# Substitutions in a minibinder against a pyridoxamine 5'-phosphate oxidase family protein

The target is a pyridoxamine 5'-phosphate oxidase family protein from Desulfovibrionaceae.

Target sequence: MLETIKTLVQSKNICVLATCSGDLPHTSLMAYTAAPDAQTFWLLSGMGTRKMRNLRANPQASLLMDTREQHLPDHRDKAMALTVSATYLPPRDREELMALKEQFAKALPHMKEFADRGDTTVITLKAKSFLLLAGLDQQHFIDLG

Starting binder, 68 residues: MISARIAEIAAELEDEFTESLADEEKIAELLEEYEVDEEEIEQLEAYFEFTENDVLFFYLEKYRRNRQ

Modelled complex:
């Protein structure tokens, strides 16, 4: 089951990121890259955004990614959706931020110019759990501790 | 409030973002096909700033600058 999650995560580069300000949720459509084990995710964001203010105040986040577009309308029984509960880890210093930007741009070269902006930061998310919805009726939950 | 035309263009830009990670050439082709003017580009920039698609905001801003 973890191999299925790794395959799904590596097959996509777009997710919905959910953050919150107290009890007020916020979502945004984001490009991402992920570690081979699917337990660390990286996203690029403008520094002065609501999602960044939310994450600095509350590091809890959720990601959603799915394959529904690949299977609609005829193959909904093959569609998968993955929800990742995660914790935001800010870069330790400027040197790490620059290294993370370079890592992201190597993985997604279209994003290099955006990554290189002085007002762009990297959101690092460490996964805490996976919820995989597979087909019409299968659910798989993995707590990473 | 945004017009129906701006909402349509924004939706197509979001589709392009999900399909190609906002390939700059495809973004430009879409904007040229709709014949967007500078005022409309600014409205699209404001939309993506509000919905926080930072990548589309960046490429729209770049497109506007390159037309000067």
């Amino acid at each position: 089951m973890l191999e299925t999650i790794k395959t799904l995560v590596q097959s996509k580069n777009i997710c919905v990121l959910a953050t919150c300000s107290g009890d007020l949720p916020h979502t945004s459509l984001m490009a991402y890259t992920a570690a081979p084990d699917a337990q660390t995710f990286w996203l690029l964001s403008g520094m002065g955004t609501r999602k960044m203010r939310n994450l600095r105040a509350n590091p809890q986040a959720s990601l959603l990614m799915d394959t529904r577009e690949q299977h609609l309308p005829d193959h909904r029984d093959k569609a998968m959706a993955l929800t990742v509960s995660a914790t935001y880890l800010p870069p330790r210093d400027r040197e790490e931020l620059m290294a993370l930007k370079e890592q992201f741009a190597k993985a997604l070269p279209h994003m290099k110019e955006f990554a290189d902006r002085g007002d762009t930061t990297v959101i690092t998310l460490k996964a805490k759990s996976f919820l995989l919805l597979a087909g019409l009726d299968q659910q798989h939950f993995i707590d990473l501790g | 409030m945004i017009s129906a035309r701006i909402a349509e263009i924004a939706a197509e830009l979001e589709d392009e973002f999900t399909e190609s990670l906002a390939d700059e050439e495809k973004i430009a082709e879409l904007l040229e096909e709709y014949e967007v003017d500078e005022e409309e580009i600014e409205q699209l920039e404001a939309y993506f700033e509000f919905t926080e698609n930072d990548v589309l905001f960046f490429y729209l801003e770049k497109y506007r600058r390159n037309r000067q």

The target's site combines hydrophobic residues (Ile14, Leu29, Met111, Phe114), polar ones (Asn13, Ser28, His110) and charged ones (Arg50, Lys51, Glu113, Arg117). All structures and outcomes here are computed, with no experimental confirmation. Each mutant is made from, and compared with, the best design so far, called the parent.

## V55A/Y59R

Q: What is the predicted impact of V55A/Y59R on binding?

A: Strongly negative. In the parent's fourth helix, Val55 rests against target Met111 and Phe114, while Tyr59 hydrogen-bonds to the backbone of target His110. Alanine may leave that hydrophobic patch underfilled, but the mutant cannot be placed reliably, so its contacts are unknown.

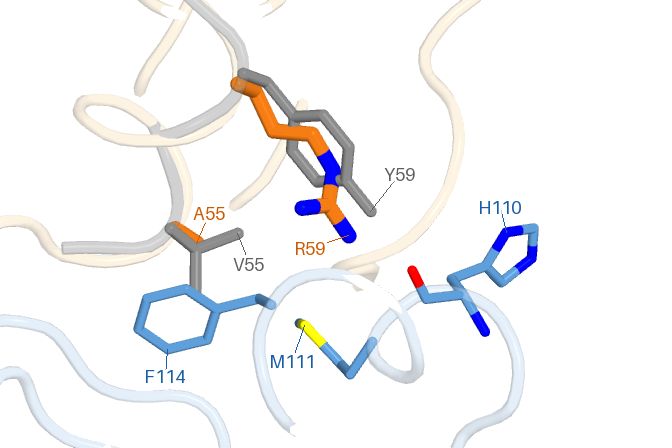
V55A/Y59R overlaid on the parent's pose, with old side chains gray, new ones orange, and target His110, Met111 and Phe114 blue. Dashes in these pictures mark polar contacts in a single prediction; the text goes by what most predictions agree on, which may be fewer bonds.

## D54R/V55M

Q: Is D54R/V55M expected to bind more tightly than the parent?

A: No, far less tightly. Binder Asp54, in the fourth helix, forms a salt bridge with target Lys51 and hydrogen-bonds to target Ser45 and the Gly46 backbone. No dependable binding mode emerges for the mutant. Arginine plausibly repels the lysine, though the longer methionine may also fit poorly.

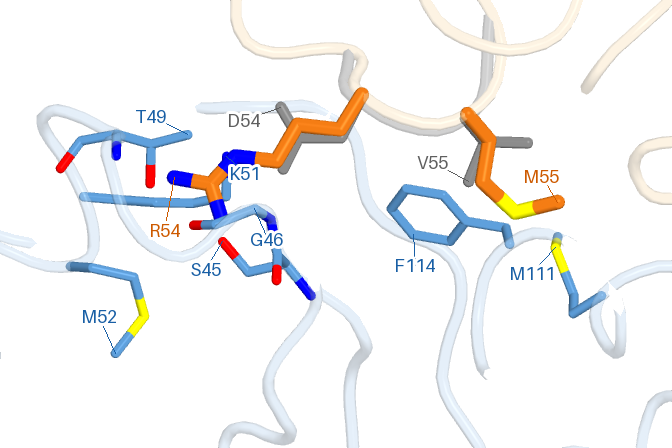
D54R/V55M overlaid on the parent's pose, near target Ser45, Gly46, Lys51, Met111 and Phe114.

## L21Y/F58Y

Q: If L21Y/F58Y were built, would it beat the parent?

A: Probably not; it is predicted to fall short. Binder loop residue Leu21 lies against target Asn13, Ile14 and Leu108. Tyrosine trades that packing for hydrogen bonds with target Ser11 and His110. Binder Tyr58 keeps phenylalanine's contacts with target Glu113, Phe114 and Arg117 and adds a hydrogen bond to the glutamate. The lost packing may outweigh these polar gains.

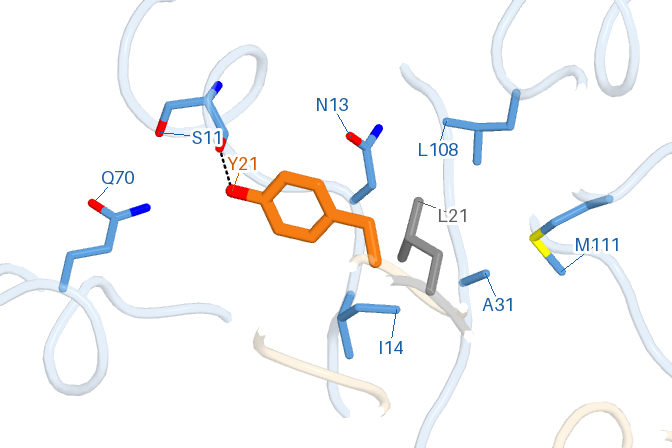
L21Y with target Ser11, Asn13, Ile14 and Leu108.

## L21Q/E52D

Q: Is L21Q/E52D predicted to be better, worse or a tie?

A: Better, and it becomes the parent. Binder Gln21 stays against target Asn13, hydrogen-bonds to its backbone, and uses its own backbone to bond with target His110. In another binder loop, Asp52 retains glutamate's salt bridge to target Lys51 and its bonds to the Arg50 and Lys51 backbone, adding hydrogen bonds to target His26 and Ser28. The shorter acid may fit this polar niche more closely, although either substitution could supply the gain.

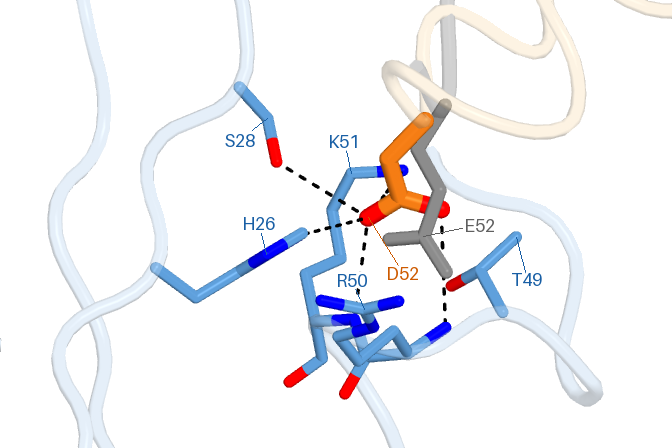
E52D with target His26, Ser28, Arg50 and Lys51.

## M1G/Y59R

Q: How is M1G/Y59R expected to affect binding?

A: Very negatively. Binder Met1 has no stable target contact, and Tyr59 now only grazes target His110 and Met111. Such light contacts do not explain why the mutant lacks a reliable placement.

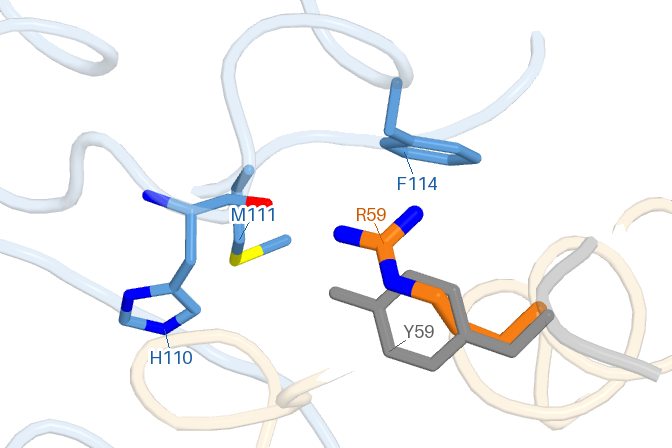
Y59R overlaid on the parent's pose, beside target His110, Met111 and Phe114.

## A22G/T51A

Q: Does A22G/T51A have tighter predicted binding than the parent?

A: No, much weaker. Binder loop residue Ala22 sits against target Met111, which glycine merely brushes. Binder position 51 skims target Thr27 and Ser28 as either threonine or alanine. Glycine removes a methyl group and may loosen the loop, though its effect is not isolated.

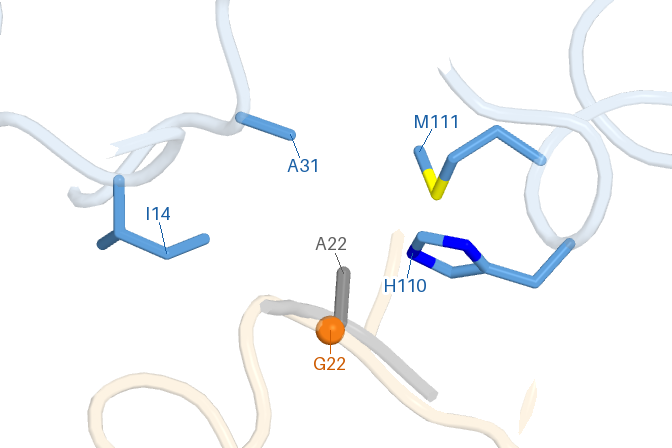
A22G with target Ile14, His110 and Met111.

## T18V/E33A

Q: Would T18V/E33A, once made, outbind the parent?

A: Probably not; they are predicted to be about even, and the parent stays. In the binder's first helix, Thr18 touches target Ile14, while valine touches target Leu29, perhaps an equal exchange of hydrophobic contact. Binder position 33 makes no lasting contact either way.

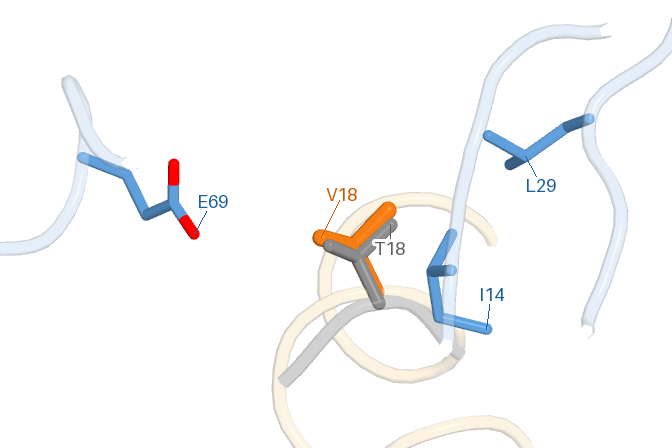
T18V with target Ile14, Leu29 and Glu69.

## D52R/D54S

Q: Better, worse or tie: what is the prediction for D52R/D54S?

A: Far worse. Both binder aspartates form salt bridges with target Lys51 in the parent, and the mutant finds no convincing position. Removing both acids and adding a positive charge probably clashes with this basic part of the target.

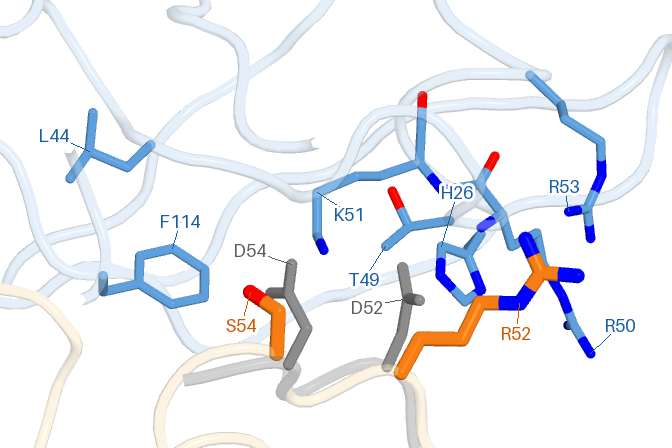
D52R/D54S overlaid on the parent's pose, near target His26, Thr49, Arg50 and Lys51.

## V55L/Y59F

Q: What effect is V55L/Y59F predicted to have on binding?

A: A negative one. Binder Leu55 meets target Met111 and Phe114 as valine does, while Phe59 loses tyrosine's faint contact with target His110 and Met111. Leucine's different shape or the missing hydroxyl could be responsible.

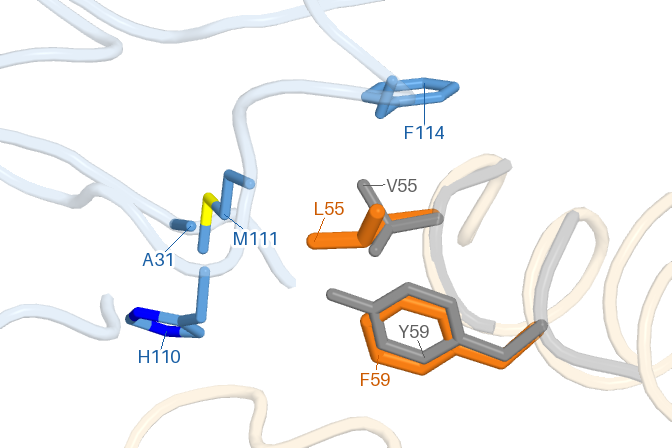
V55L/Y59F with target His110, Met111 and Phe114.

## E14M/D52V

Q: Should we expect E14M/D52V to bind more tightly than the parent?

A: No, far less tightly. Glu14, in the binder's first helix, leans on target Leu29, and binder Asp52 bonds with target His26, Ser28, Arg50 and Lys51. The mutant's placement is uncertain. Valine's side chain offers neither charge nor hydrogen bonds, a likely cost, though methionine may contribute.

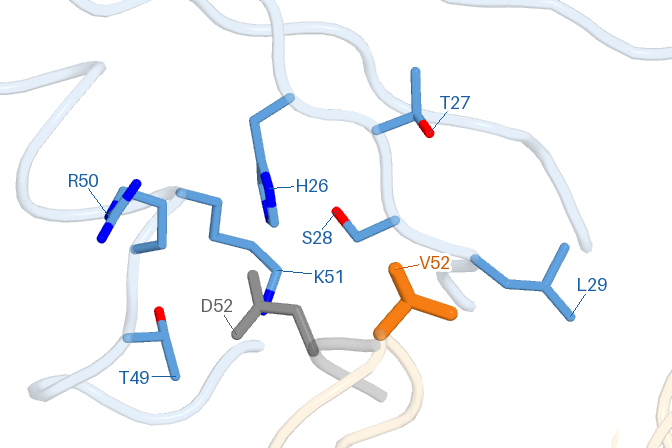
D52V with target His26, Ser28, Arg50 and Lys51.

## D23Y/D52G

Q: Assuming D23Y/D52G were built, would it surpass the parent?

A: Probably not; it is predicted to fall far short. Binder loop residue Asp23 only skims target His110, whereas Asp52 is closely engaged around target Lys51. The mutant has no trustworthy binding mode. Losing the carboxylate at 52 seems the likelier cause, but the bulky tyrosine cannot be excluded.

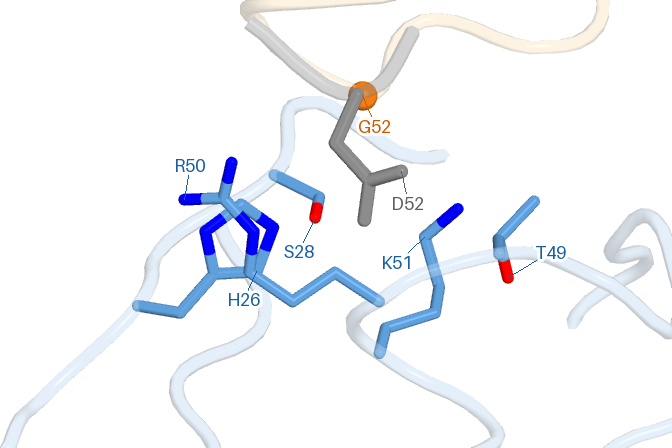
D52G with target His26, Ser28, Arg50 and Lys51.

## A22G/V55L

Q: Which prediction fits A22G/V55L: better, worse or tie?

A: Worse. Binder Gly22 gives up most of alanine's contact with target Met111, while Leu55 keeps valine's partners, target Met111 and Phe114. Binder Asp15 and Glu19 also come near target Glu69, so repulsion between acids may add to the cost.

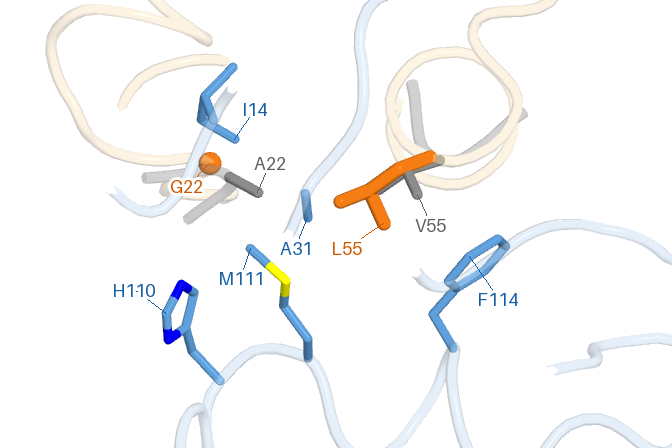
A22G/V55L with target Ile14, His110, Met111 and Phe114.

## F50D/T51R

Q: How would you describe the predicted impact of F50D/T51R?

A: Positive, and this mutant becomes the parent, retaining L21Q/E52D. At the end of the binder's third helix, Phe50 has no stable contact, while Asp50 just reaches target Arg50. Binder Arg51, like threonine, only grazes target Thr27 and Ser28. Attraction between the new acid and the target's arginine may help, but these faint contacts do not settle the cause.

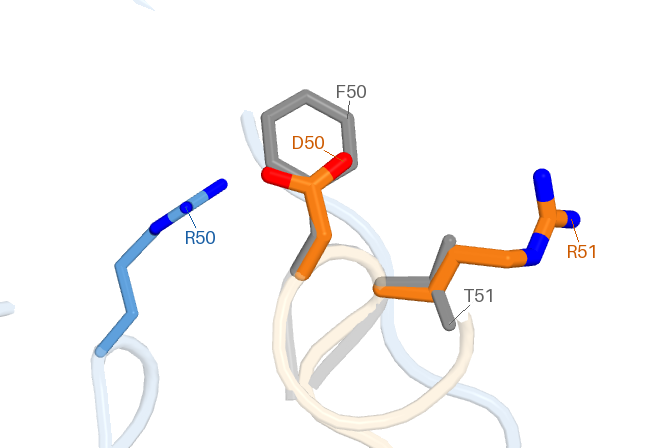
Binder F50D/T51R with target Arg50.

## A22G/E35G

Q: Is A22G/E35G predicted to hold the target more tightly than the parent?

A: No, much less tightly. Binder position 22 again loses its packing against target Met111. Binder loop position 35 has no persistent contact before or after, so any effect there may come through added flexibility.

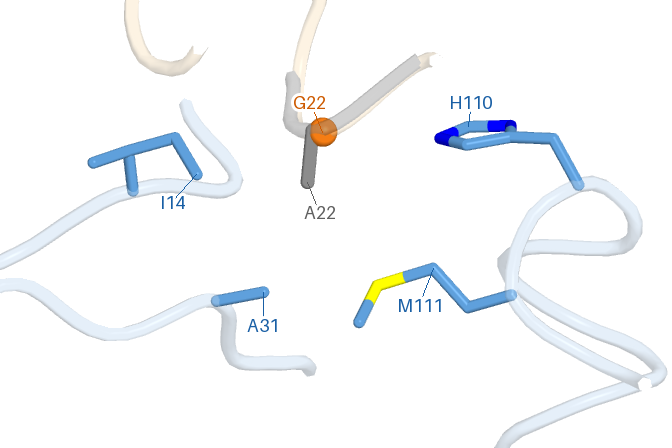
A22G beside target Ile14, Ala31, His110 and Met111.

## K26A/Y59R

Q: If made, would K26A/Y59R bind better than the parent?

A: Probably not; it is predicted to trail far behind. Binder position 26 stays out of contact. Replacing the lightly engaged tyrosine, binder Arg59 gains a salt bridge to target Glu113 and a hydrogen bond to the His110 backbone. Meanwhile, binder Gln21 exchanges its contacts with target Asn13 and His110 for packing against Leu108 and Met111. All the Y59R mutants fare badly, suggesting that arginine disturbs this region, although it is never tested alone.

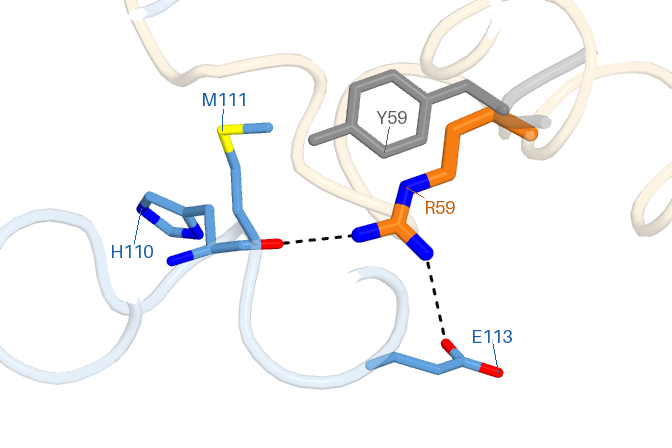
Y59R with target His110, Met111 and Glu113.

## D52Q/V55Y

Q: Is the computed verdict on D52Q/V55Y better, worse or tie?

A: Much worse. The parent's Asp52 pairs with target Lys51 and its Val55 fits against target Met111 and Phe114, but the mutant cannot be positioned with confidence. Glutamine can hydrogen-bond yet lacks the charge for a salt bridge, and tyrosine may be too large for valine's place.

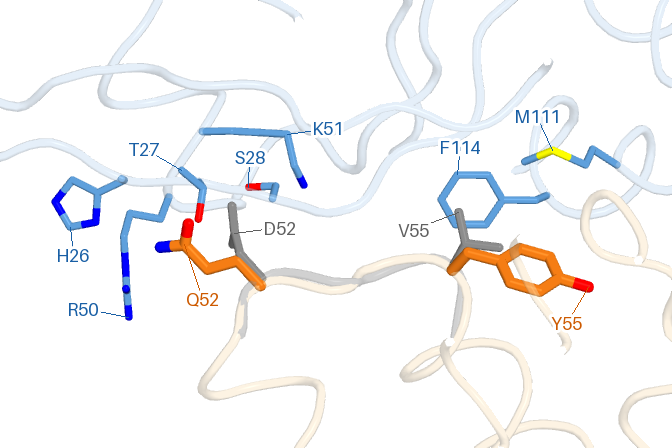
D52Q/V55Y overlaid on the parent's pose, near target Ser28, Arg50, Lys51, Met111 and Phe114.

## A11Q/A22G

Q: What is A11Q/A22G expected to do to binding?

A: Weaken it greatly. Position 11, in the binder's first helix, has no regular target contact as either residue. Binder Gly22 again keeps only a trace of alanine's contact with target Met111, consistent with that methyl group mattering.

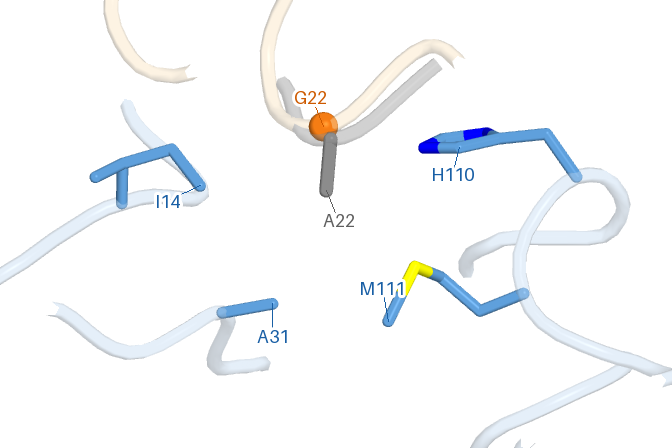
A22G near target Ile14, His110 and Met111.

## T18V/A22G

Q: Is T18V/A22G modelled to bind more tightly than the parent?

A: No, far less tightly. Binder position 18 shifts from target Ile14 to Leu29. Binder Gly22 gains a backbone hydrogen bond to target His110 but loses the packing against Met111, and binder Asp52 loses its bond to target Ser28. Since T18V was tolerated alongside E33A in an earlier parent, glycine is the likelier cause.

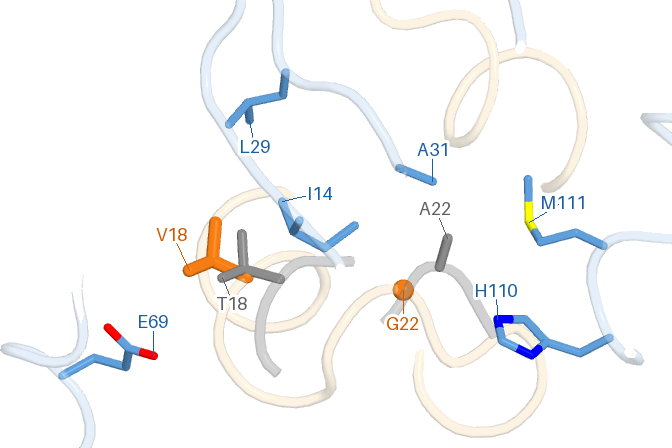
T18V/A22G with target Ile14, Leu29, His110 and Met111.

## E12A/E29A

Q: Were E12A/E29A built, would it beat the parent?

A: Probably not; predicted binding is about equal, and the parent stays. These positions in the binder's first and second helices make no sustained target contact as glutamate or alanine, which probably explains the tolerance.

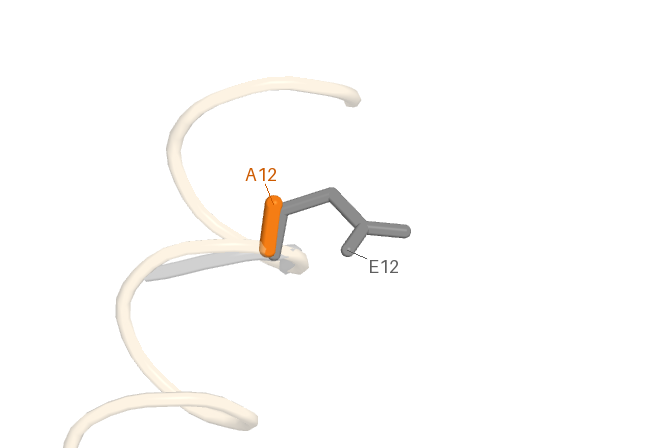
E12A, with no target residue close enough to draw.

## What this target wants from a binder

The best design overall carries L21Q/F50D/T51R/E52D. Its interface is modelled confidently, and its predicted binding is far better than the starting design's.

Final sequence: MISARIAEIAAELEDEFTESQADEEKIAELLEEYEVDEEEIEQLEAYFEDRDNDVLFFYLEKYRRNRQ

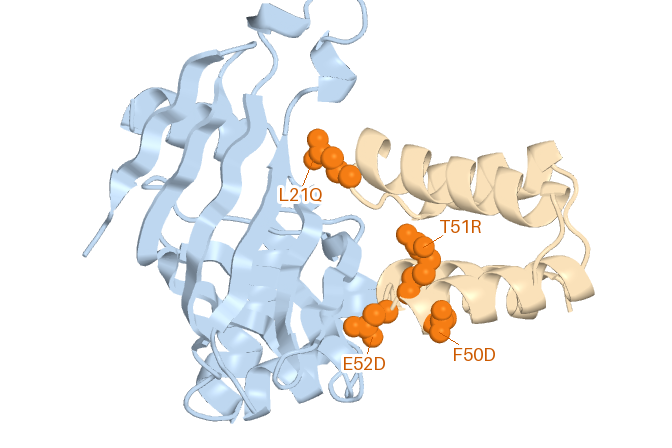
The final complex, with the target pale blue, the binder pale orange and the side chains of L21Q/F50D/T51R/E52D as orange spheres.

The predictions favor acids at binder positions 52 and 54, both paired with target Lys51. Aspartate at 52 also hydrogen-bonds to target Ser28 and the Arg50 and Lys51 backbone, while aspartate at 54 reaches the backbone of target Gly46.

They also favor compact hydrophobic side chains around target Met111: alanine at binder position 22 and valine at 55, which also meets target Phe114. Binder Phe17 covers target Ile14 and Leu29, binder Phe58 lies against target Glu113, Phe114 and Arg117, and binder Lys62 pairs with target Glu113, though positions 17 and 62 are never varied. Binder Gln21, Asp50 and Arg51 belong to favored pairs of substitutions, as does Asp52, so their individual shares are unknown. Binder Tyr59 appears worth keeping despite its light contact.

The predictions disfavor mutants that remove the acid at binder position 52 or 54, put glycine at 22, resize Val55 or place arginine at 59. Extra hydrogen bonds or salt bridges do not guarantee better predicted binding when existing contacts are lost along the way.